# Nanobody design against BolA-like protein

Target, BolA-like protein: MSRIERIQEKLSVLKPHFQEIIDESYKHASHYDGIHSHIKIRIAAETLQGKSLIVSHRTINNLLADEFNSGLHALSIEVI

Starting nanobody, numbered sequentially like the target: EVQLVESGGGLVQAGGSLRLSCVASGITISTSLMAWYRQPPGNERDWVATIYSGSTNYADSVKGRFTVSRDNAKNTLYLQMNSLEPEDTATYYCWDIVENIWGQGTLVTVSS

Predicted starting complex, target first:
């Protein structure tokens, strides 16, 4: 299962009505030599509605903690 | 200090039912994003269910058999497990996702 597929599965916990997971690793390939090392997430979910940006980022970071341990170097989060 | 304590685990026959409890202190369950996870022997933790603001979500493997609920007066999260199968054998954990606080877990063993 790819990192993208694992992230989709882990974020399903939040029951999002919109999610888009974008691989941005090509922008950093010369510095970071890993597949899907730089990911952008665009997400909308009732569980995040009305939360501060800090709380929303903490929530997603906690759900994806294992990915940071296995080669995810950077995560950008856009809450819609 | 936030603390979560699970209880209610034990040995149960296949087809049976069991209700787990997660008692919280230091947070208010009714406004928290809470989840149940389970860790089968020798495996990673798997998501079971999430509850937030009256909305619930379930893993496909437990949908229709498990129900998450809460009692706000007791600040307690519940997991009602029906039609248990040997594959449900695991240590069950409650998790406050935002605060990243886990309970110590309660063992459920389902015998065939």
């Amino acid at each position: 299962m790819s990192r993208i597929e694992r992230i989709q599965e882990k974020l399903s916990v939040l029951k999002p009505h919109f999610q888009e997971i974008i691989d941005e690793s090509y922008k950093h390939a010369s510095h970071y030599d890993g597949i899907h090392s730089h990911i952008k997430i665009r997400i909308a979910a009732e569980t995040l509605q009305g939360k501060s940006l800090i709380v929303s980022h903490r929530t997603i970071n906690n759900l994806l903690a294992d990915e940071f341990n296995s080669g995810l170097h950077a995560l950008s989060i856009e809450v819609i | 200090e936030v603390q979560l304590v699970e209880s209610g685990g034990g040995l149960v026959q296949a087809g049976g039912s069991l209700r787990l409890s997660c008692v919280a202190s230091g947070i208010t369950i009714s406004t928290s994003l809470m989840a149940w996870y389970r860790q089968p022997p020798g495996n990673e933790r798997d998501w079971v269910a999430t509850i937030y603001s009256g909305s619930t979500n379930y893993a496909d493997s437990v949908k229709g058999r498990f129900t998450v609920s809460r009692d706000n007066a007791k600040n307690t999260l519940y997991l009602q497990m029906n039609s248990l199968e040997p594959e449900d054998t695991a240590t069950y954990y409650c998790w406050d996702i935002v605060e990243n606080i886990w309970g110590q877990g309660t063992l459920v063993t389902v015998s065939s």

All structures and effects described here were computed by a prediction model and may not reflect real binding.

## The CDR loops across the target's helices

Trial 1 made L33F/Y52Q in the starting design. The binder's Leu33 (CDR1) had only grazed target Leu14, Thr47 and Thr59, while its Tyr52 (CDR2) lay against target Thr47 and Lys51 and hydrogen-bonded to the lysine. The pair was a predicted loss for binding. Phe33 settled against Leu14 and Thr59, but Gln52 hardly reached the tyrosine's partners, a loss that may have outweighed the added packing.

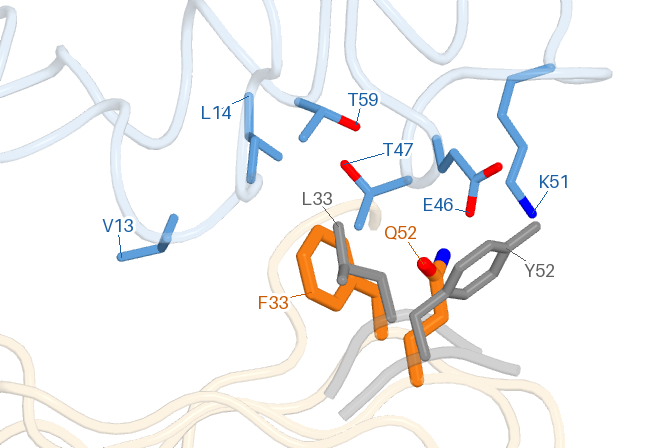
L33F/Y52Q near target Leu14, Thr47, Lys51 and Thr59, with old side chains gray, new ones orange and target residues blue. Throughout, dashed lines are the polar contacts of just the one model drawn; some don't hold up in repeat predictions, and the text doesn't count them.

Trial 2 introduced N57S/V98W. Asn57 (CDR2) had hydrogen-bonded to the backbone of target Ser12 and rested on Lys15. Val98 (CDR3) had touched target Val55, with its backbone bonded to Asn62. With these mutations, the nanobody was expected to be a looser partner. Ser57 lost the hydrogen bond, and Trp98 reached over to target Thr47 and Lys51. Despite some new hydrogen bonds, binder Thr50 left target Val13, binder Ile97 lost its bond to target Asn62, and binder Glu44 approached the like-charged target Asp66. The bulky indole may have shifted the whole pose.

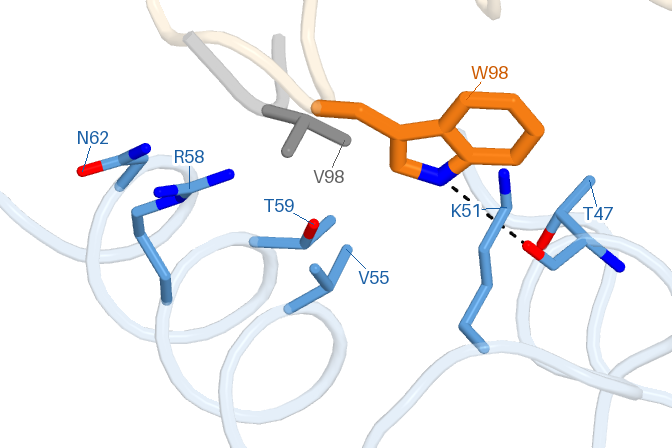
V98W among target Thr47, Lys51, Val55, Arg58 and Asn62.

Trial 3 combined S55K/W95H. Ser55 (CDR2) had no stable contact, whereas Trp95 (CDR3) covered target Asn62 and Leu63. The variant's affinity was estimated to be far below that of the parent, the best design up to that point. No reliable pose emerged. Histidine offers much less nonpolar surface than tryptophan, a plausible cause, although the lysine may have contributed.

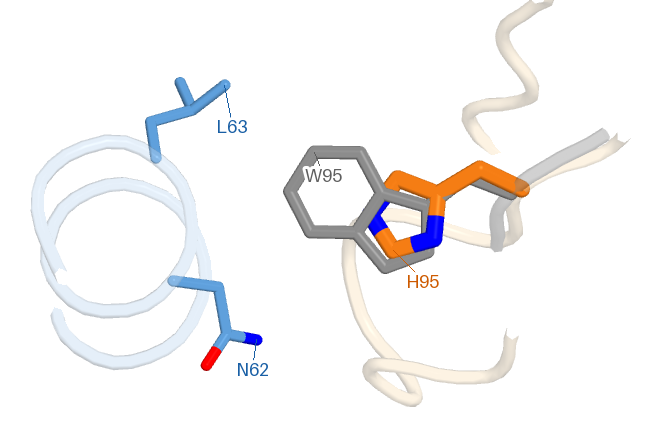
W95H overlaid on the parent's pose, beside target Asn62 and Leu63.

Trial 4 tested T50W/N100S, where Thr50 (CDR2) had sat on target Val13 and Asn100 (CDR3) on target Asn62. In the prediction, the pair seemed to hurt binding badly. The model could not place the nanobody with confidence. Tryptophan may have been too large beside Val13, or serine too short to reach Asn62.

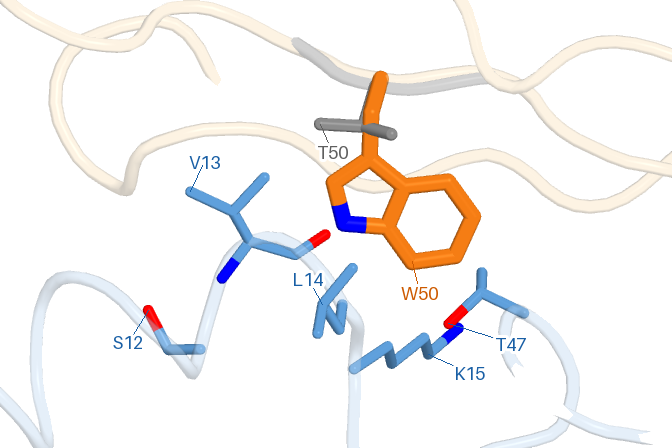
T50W overlaid on the parent's pose, near target Val13, Leu14 and Thr47.

## CDR1 and CDR2 around target Val13, Leu14 and Lys51

Trial 5 made L33I/T50E, changing the leucine that skimmed target Leu14, Thr47 and Thr59 and the threonine on target Val13. This was a large predicted loss for binding. The complex had no dependable pose. Glutamate probably suited the nonpolar valine poorly, since burying an unpaired charge is costly, but the isoleucine's share was unknown.

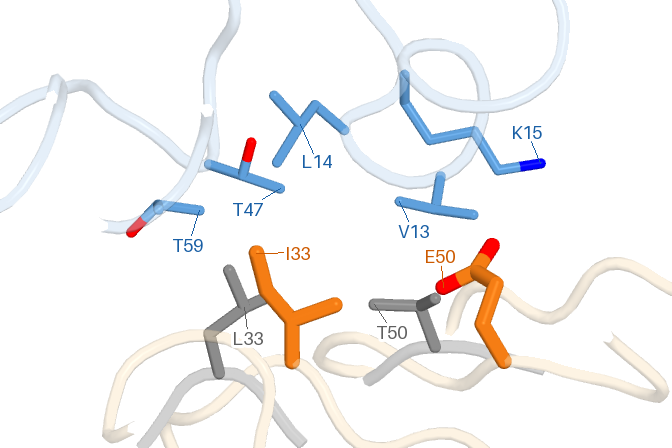
L33I/T50E near target Val13, Leu14, Thr47 and Thr59.

Trial 6 brought together L33F/T50L/V98T. In the parent, Leu33 was only loosely engaged, Thr50 touched target Val13, and Val98 met target Val55 and Asn62. The target was predicted to find this nanobody a tighter partner, and it became the parent. Phe33 packed against target Leu14, Thr47, Leu48, Val55 and Thr59, and Leu50 stayed on Val13. Thr98, shaped like valine but carrying a hydroxyl, kept the old contacts and added a hydrogen bond to Thr59. Binder Asn57 also gained a bond to the backbone of Val13. Fuller packing and new hydrogen bonds probably both helped, though no mutation could be credited alone.

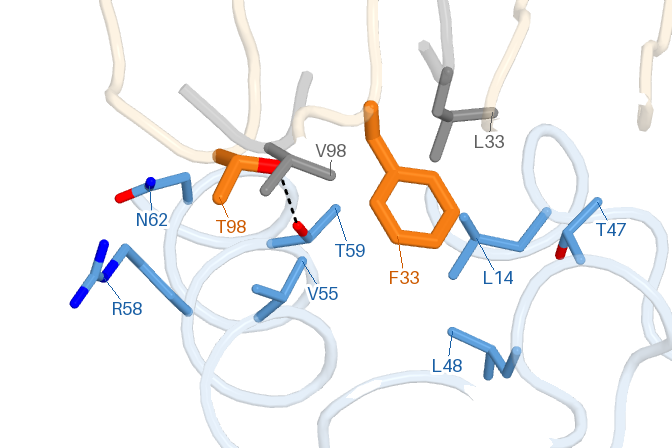
L33F and V98T with target Leu14, Thr47, Leu48, Val55, Thr59 and Asn62.

Trial 7 made Y52Q/S53G in CDR2. Tyr52 had leaned on Lys51, in a target loop, and Ser53 had hydrogen-bonded to it. Affinity was estimated to be higher than the parent's, and both mutations were carried forward. Gln52 still lay against Lys51, while Gly53 made no lasting contact. The contacts did not explain the gain, although glycine may have eased the loop's backbone geometry. Y52Q had also been part of the predicted loss in trial 1, so its effect may depend on its neighbours.

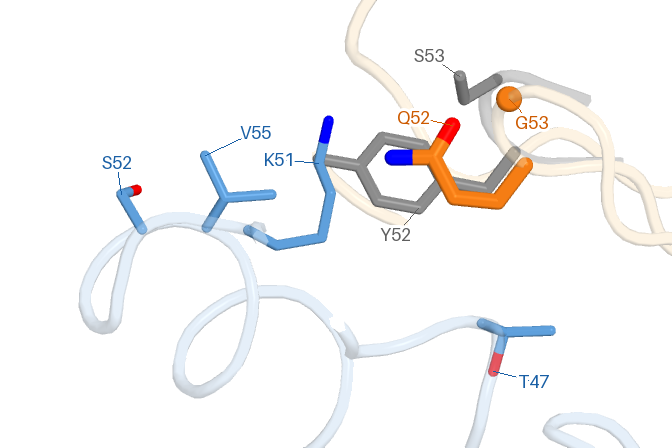
Y52Q/S53G near target Thr47, Lys51 and Val55.

Trial 8 tested F33Q/L50M. Phe33 had been nestled among target Leu14, Thr47, Leu48, Lys51, Val55 and Thr59, with Leu50 on target Val13. The modelling suggested that the pair hurt binding severely. No convincing pose was found. A flexible, polar glutamine was probably a poor substitute for a ring in this largely nonpolar site, and methionine was not assessed separately.

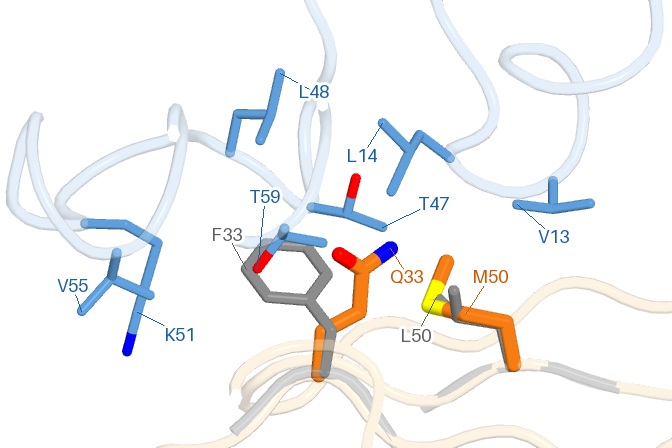
F33Q/L50M overlaid on the parent's pose, with target Val13, Leu14, Leu48 and Thr59.

Trial 9 paired F33I/I97Y, replacing the same ring along with Ile97 (CDR3), which had packed on target Thr59 and Leu63 and bonded through its backbone to Asn62. The prediction was a large loss for binding. The nanobody's placement became uncertain. Isoleucine may have underfilled the ring's site, and tyrosine may have crowded the target helix.

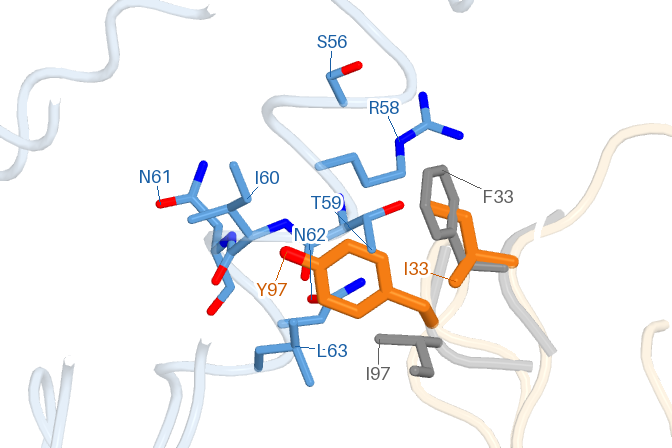
F33I/I97Y overlaid on the parent's pose, with target Thr59, Asn62 and Leu63.

Trial 10 introduced L50V/T56W in CDR2, where Leu50 had covered target Val13 and Thr56 had brushed target Lys15. The resulting nanobody was expected to be a much looser partner. It had no well-defined pose. Valine may have given up useful reach, but the similarly sized threonine had been tolerated at position 50, so the bulky Trp56 was also suspect.

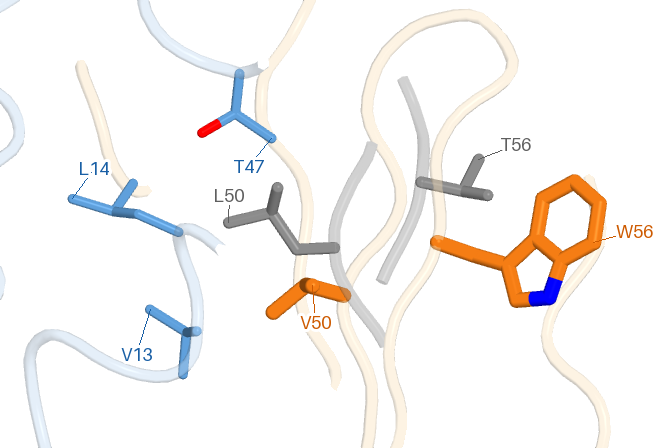
L50V/T56W, shown with target Val13, Leu14 and Thr47.

## CDR3 at target Thr59 and Asn62, with the neighbouring loops

Trial 11 made T56E/T98N. Thr56 had lightly touched target Lys15, and Thr98 had hydrogen-bonded to target Thr59 and, through its backbone, to Asn62. Estimated affinity fell far below the parent's. Glu56 formed a backbone hydrogen bond to Lys15 but no salt bridge. Asn98 kept the bond to Thr59, while its backbone switched to target Arg58. Binder Phe33 came off target Val55, and binder Leu50 off target Val13. The new polar contacts apparently did not compensate for the lost packing.

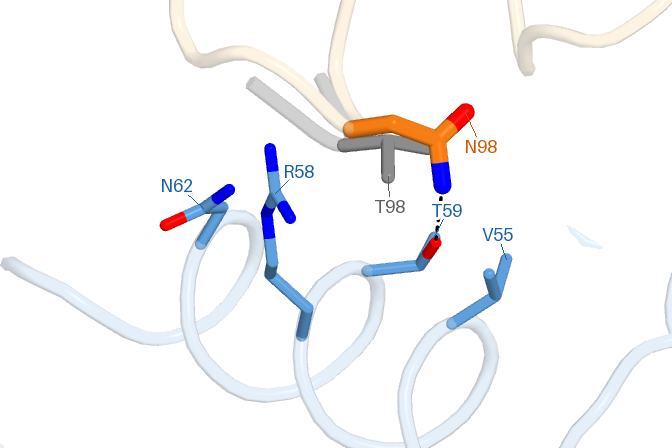
T98N beside target Val55, Arg58, Thr59 and Asn62.

Trial 12 tested L50D/T98E, changing the leucine on target Val13 and the threonine bonded to target Thr59 and Asn62. The pair seemed, by prediction, to hurt binding greatly. The model settled on no trustworthy pose. Aspartate would have put a charge against a nonpolar side chain, and glutamate may have been too long for the threonine's site, even with target Arg58 nearby.

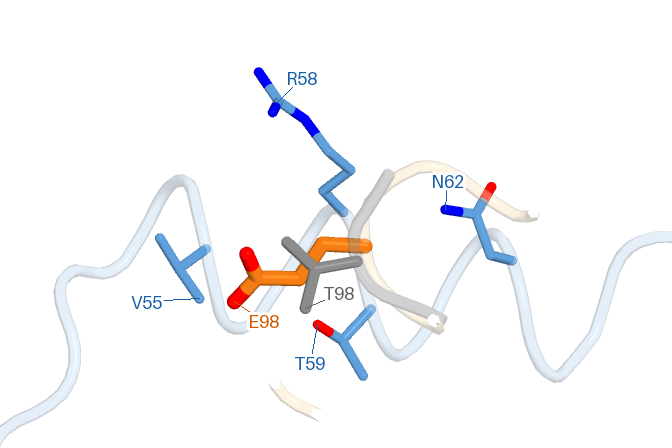
T98E overlaid on the parent's pose, near target Val55, Arg58, Thr59 and Asn62.

## Aromatic and aliphatic contacts from target Val13 to Leu63

Trial 13 made F33Y/L50F. Phe33 had occupied the site around target Leu14, Thr47, Leu48 and Thr59, while Leu50 had touched only target Val13. The pair was a predicted gain for binding and formed the new parent. Tyr33 kept the ring's packing except at Val55 and hydrogen-bonded to the backbone of Thr47. Phe50 spread across Val13, Leu14 and Thr47. Binder Gln52 lost touch with target Lys51, but the added bond and broader packing probably outweighed this.

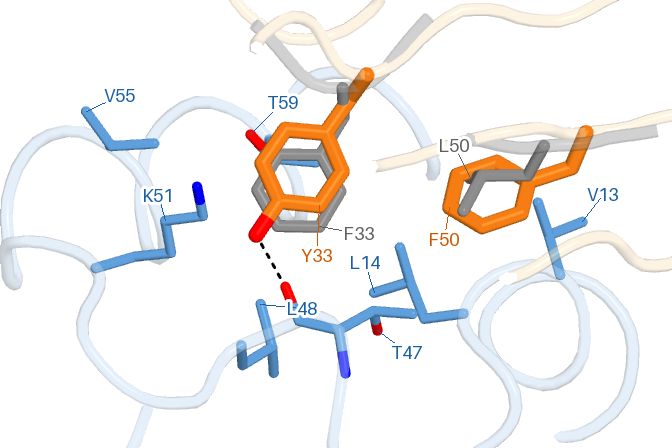
F33Y/L50F against target Val13, Leu14, Thr47, Leu48 and Thr59.

Trial 14 combined Y33F/I97L/N100S. Tyr33 had filled its site and bonded to target Thr47, Ile97 had engaged target Thr59, Asn62 and Leu63, and Asn100 had rested on Asn62. The target was expected to hold this variant far more loosely. No pose could be assigned with confidence. Phenylalanine lacks the hydroxyl but had served in earlier parents, so the CDR3 mutations or the combination seemed likelier causes.

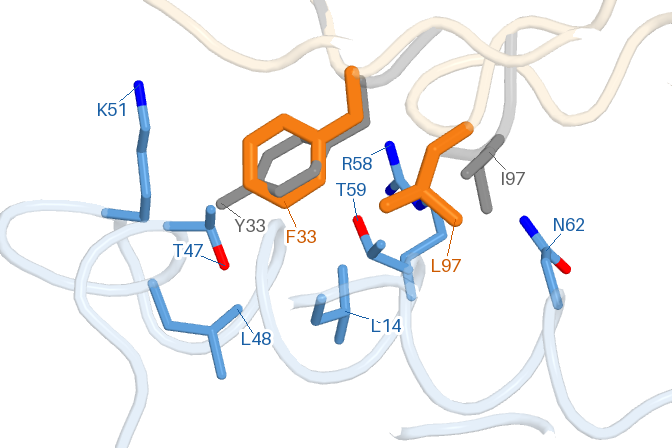
Y33F/I97L overlaid on the parent's pose, with target Leu14, Thr47, Thr59 and Asn62.

Trial 15 introduced I97W/T98E. Ile97 had lain on target Thr59 and Leu63, Thr98 had packed on target Val55 and Arg58 and bonded to Thr59, and both backbones had bonded to Asn62. Affinity was estimated to be much lower than the parent's. The binding mode was left unresolved. Two longer side chains may have kept CDR3 from approaching the helix closely enough for its backbone bonds.

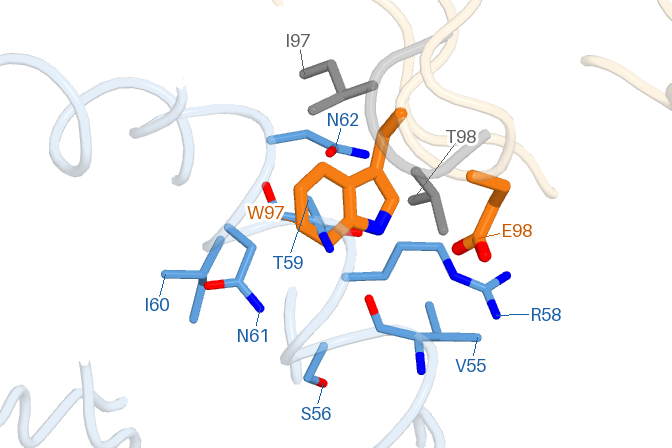
I97W/T98E overlaid on the parent's pose, along target Val55, Arg58, Thr59 and Asn62.

Trial 16 tested Y33F/N57E/W95F. Tyr33 had hydrogen-bonded to target Thr47, Asn57 had bonded to the backbone of target Ser12 and Val13 while resting on Lys15, and Trp95 had covered target Asn62 and Leu63. The computed result suggested serious harm to binding. No credible pose was obtained. Glutamate cannot donate hydrogen bonds as asparagine does, and each phenylalanine was smaller than the residue it replaced, so several losses may have added up.

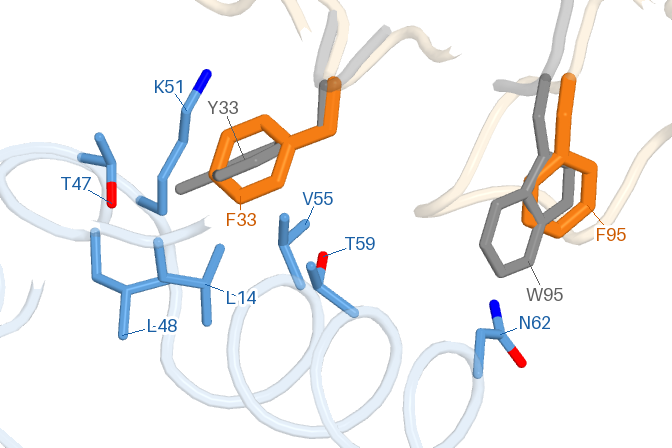
Y33F/W95F with target Leu14, Thr47, Leu48, Thr59 and Asn62.

## The interface as a whole

The best design came from trial 13 and differed from the start by L33Y/T50F/Y52Q/S53G/V98T. It had a confidently modelled interface and was predicted to bind far better than the starting nanobody.

Its sequence: EVQLVESGGGLVQAGGSLRLSCVASGITISTSYMAWYRQPPGNERDWVAFIQGGSTNYADSVKGRFTVSRDNAKNTLYLQMNSLEPEDTATYYCWDITENIWGQGTLVTVSS

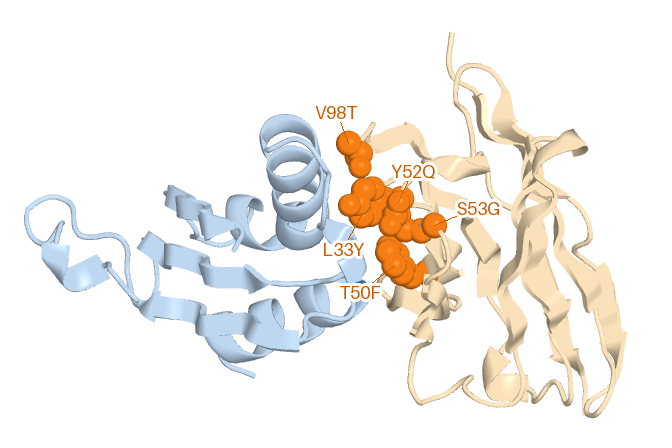
The whole final complex, with the target pale blue, the binder pale orange and side chains that differ from the start as orange spheres.

The predictions favored aromatic packing on the target's helical surface. Binder Tyr33 filled the site lined by target Leu14, Thr47, Leu48, Lys51 and Thr59 and bonded to the Thr47 backbone. Binder Phe50 covered Val13, Leu14 and Thr47, with framework Trp47 also on Val13. In CDR2, an amide at position 57 suited the backbone of target Ser12 and Val13, and the backbone of binder Thr56 bonded to target Lys15. Direct contact from binder positions 52 and 53 appeared dispensable.

In CDR3, the predictions favored a large ring at position 95 over target Asn62 and Leu63, followed by compact, β-branched Ile97 and Thr98. Both bonded to Asn62 through their backbones, and the threonine's hydroxyl suited target Thr59. Binder Glu99, never varied, formed a salt bridge with target Arg58, and binder Asn100 rested on Asn62.

The predictions argued against acidic residues or tryptophan at binder position 50, isoleucine or glutamine at 33, longer side chains at 97 and 98, smaller ones at 95 and 100, and replacing Thr56 or Asn57. Every mutation was tested alongside others, so these cautions were inferred from combinations.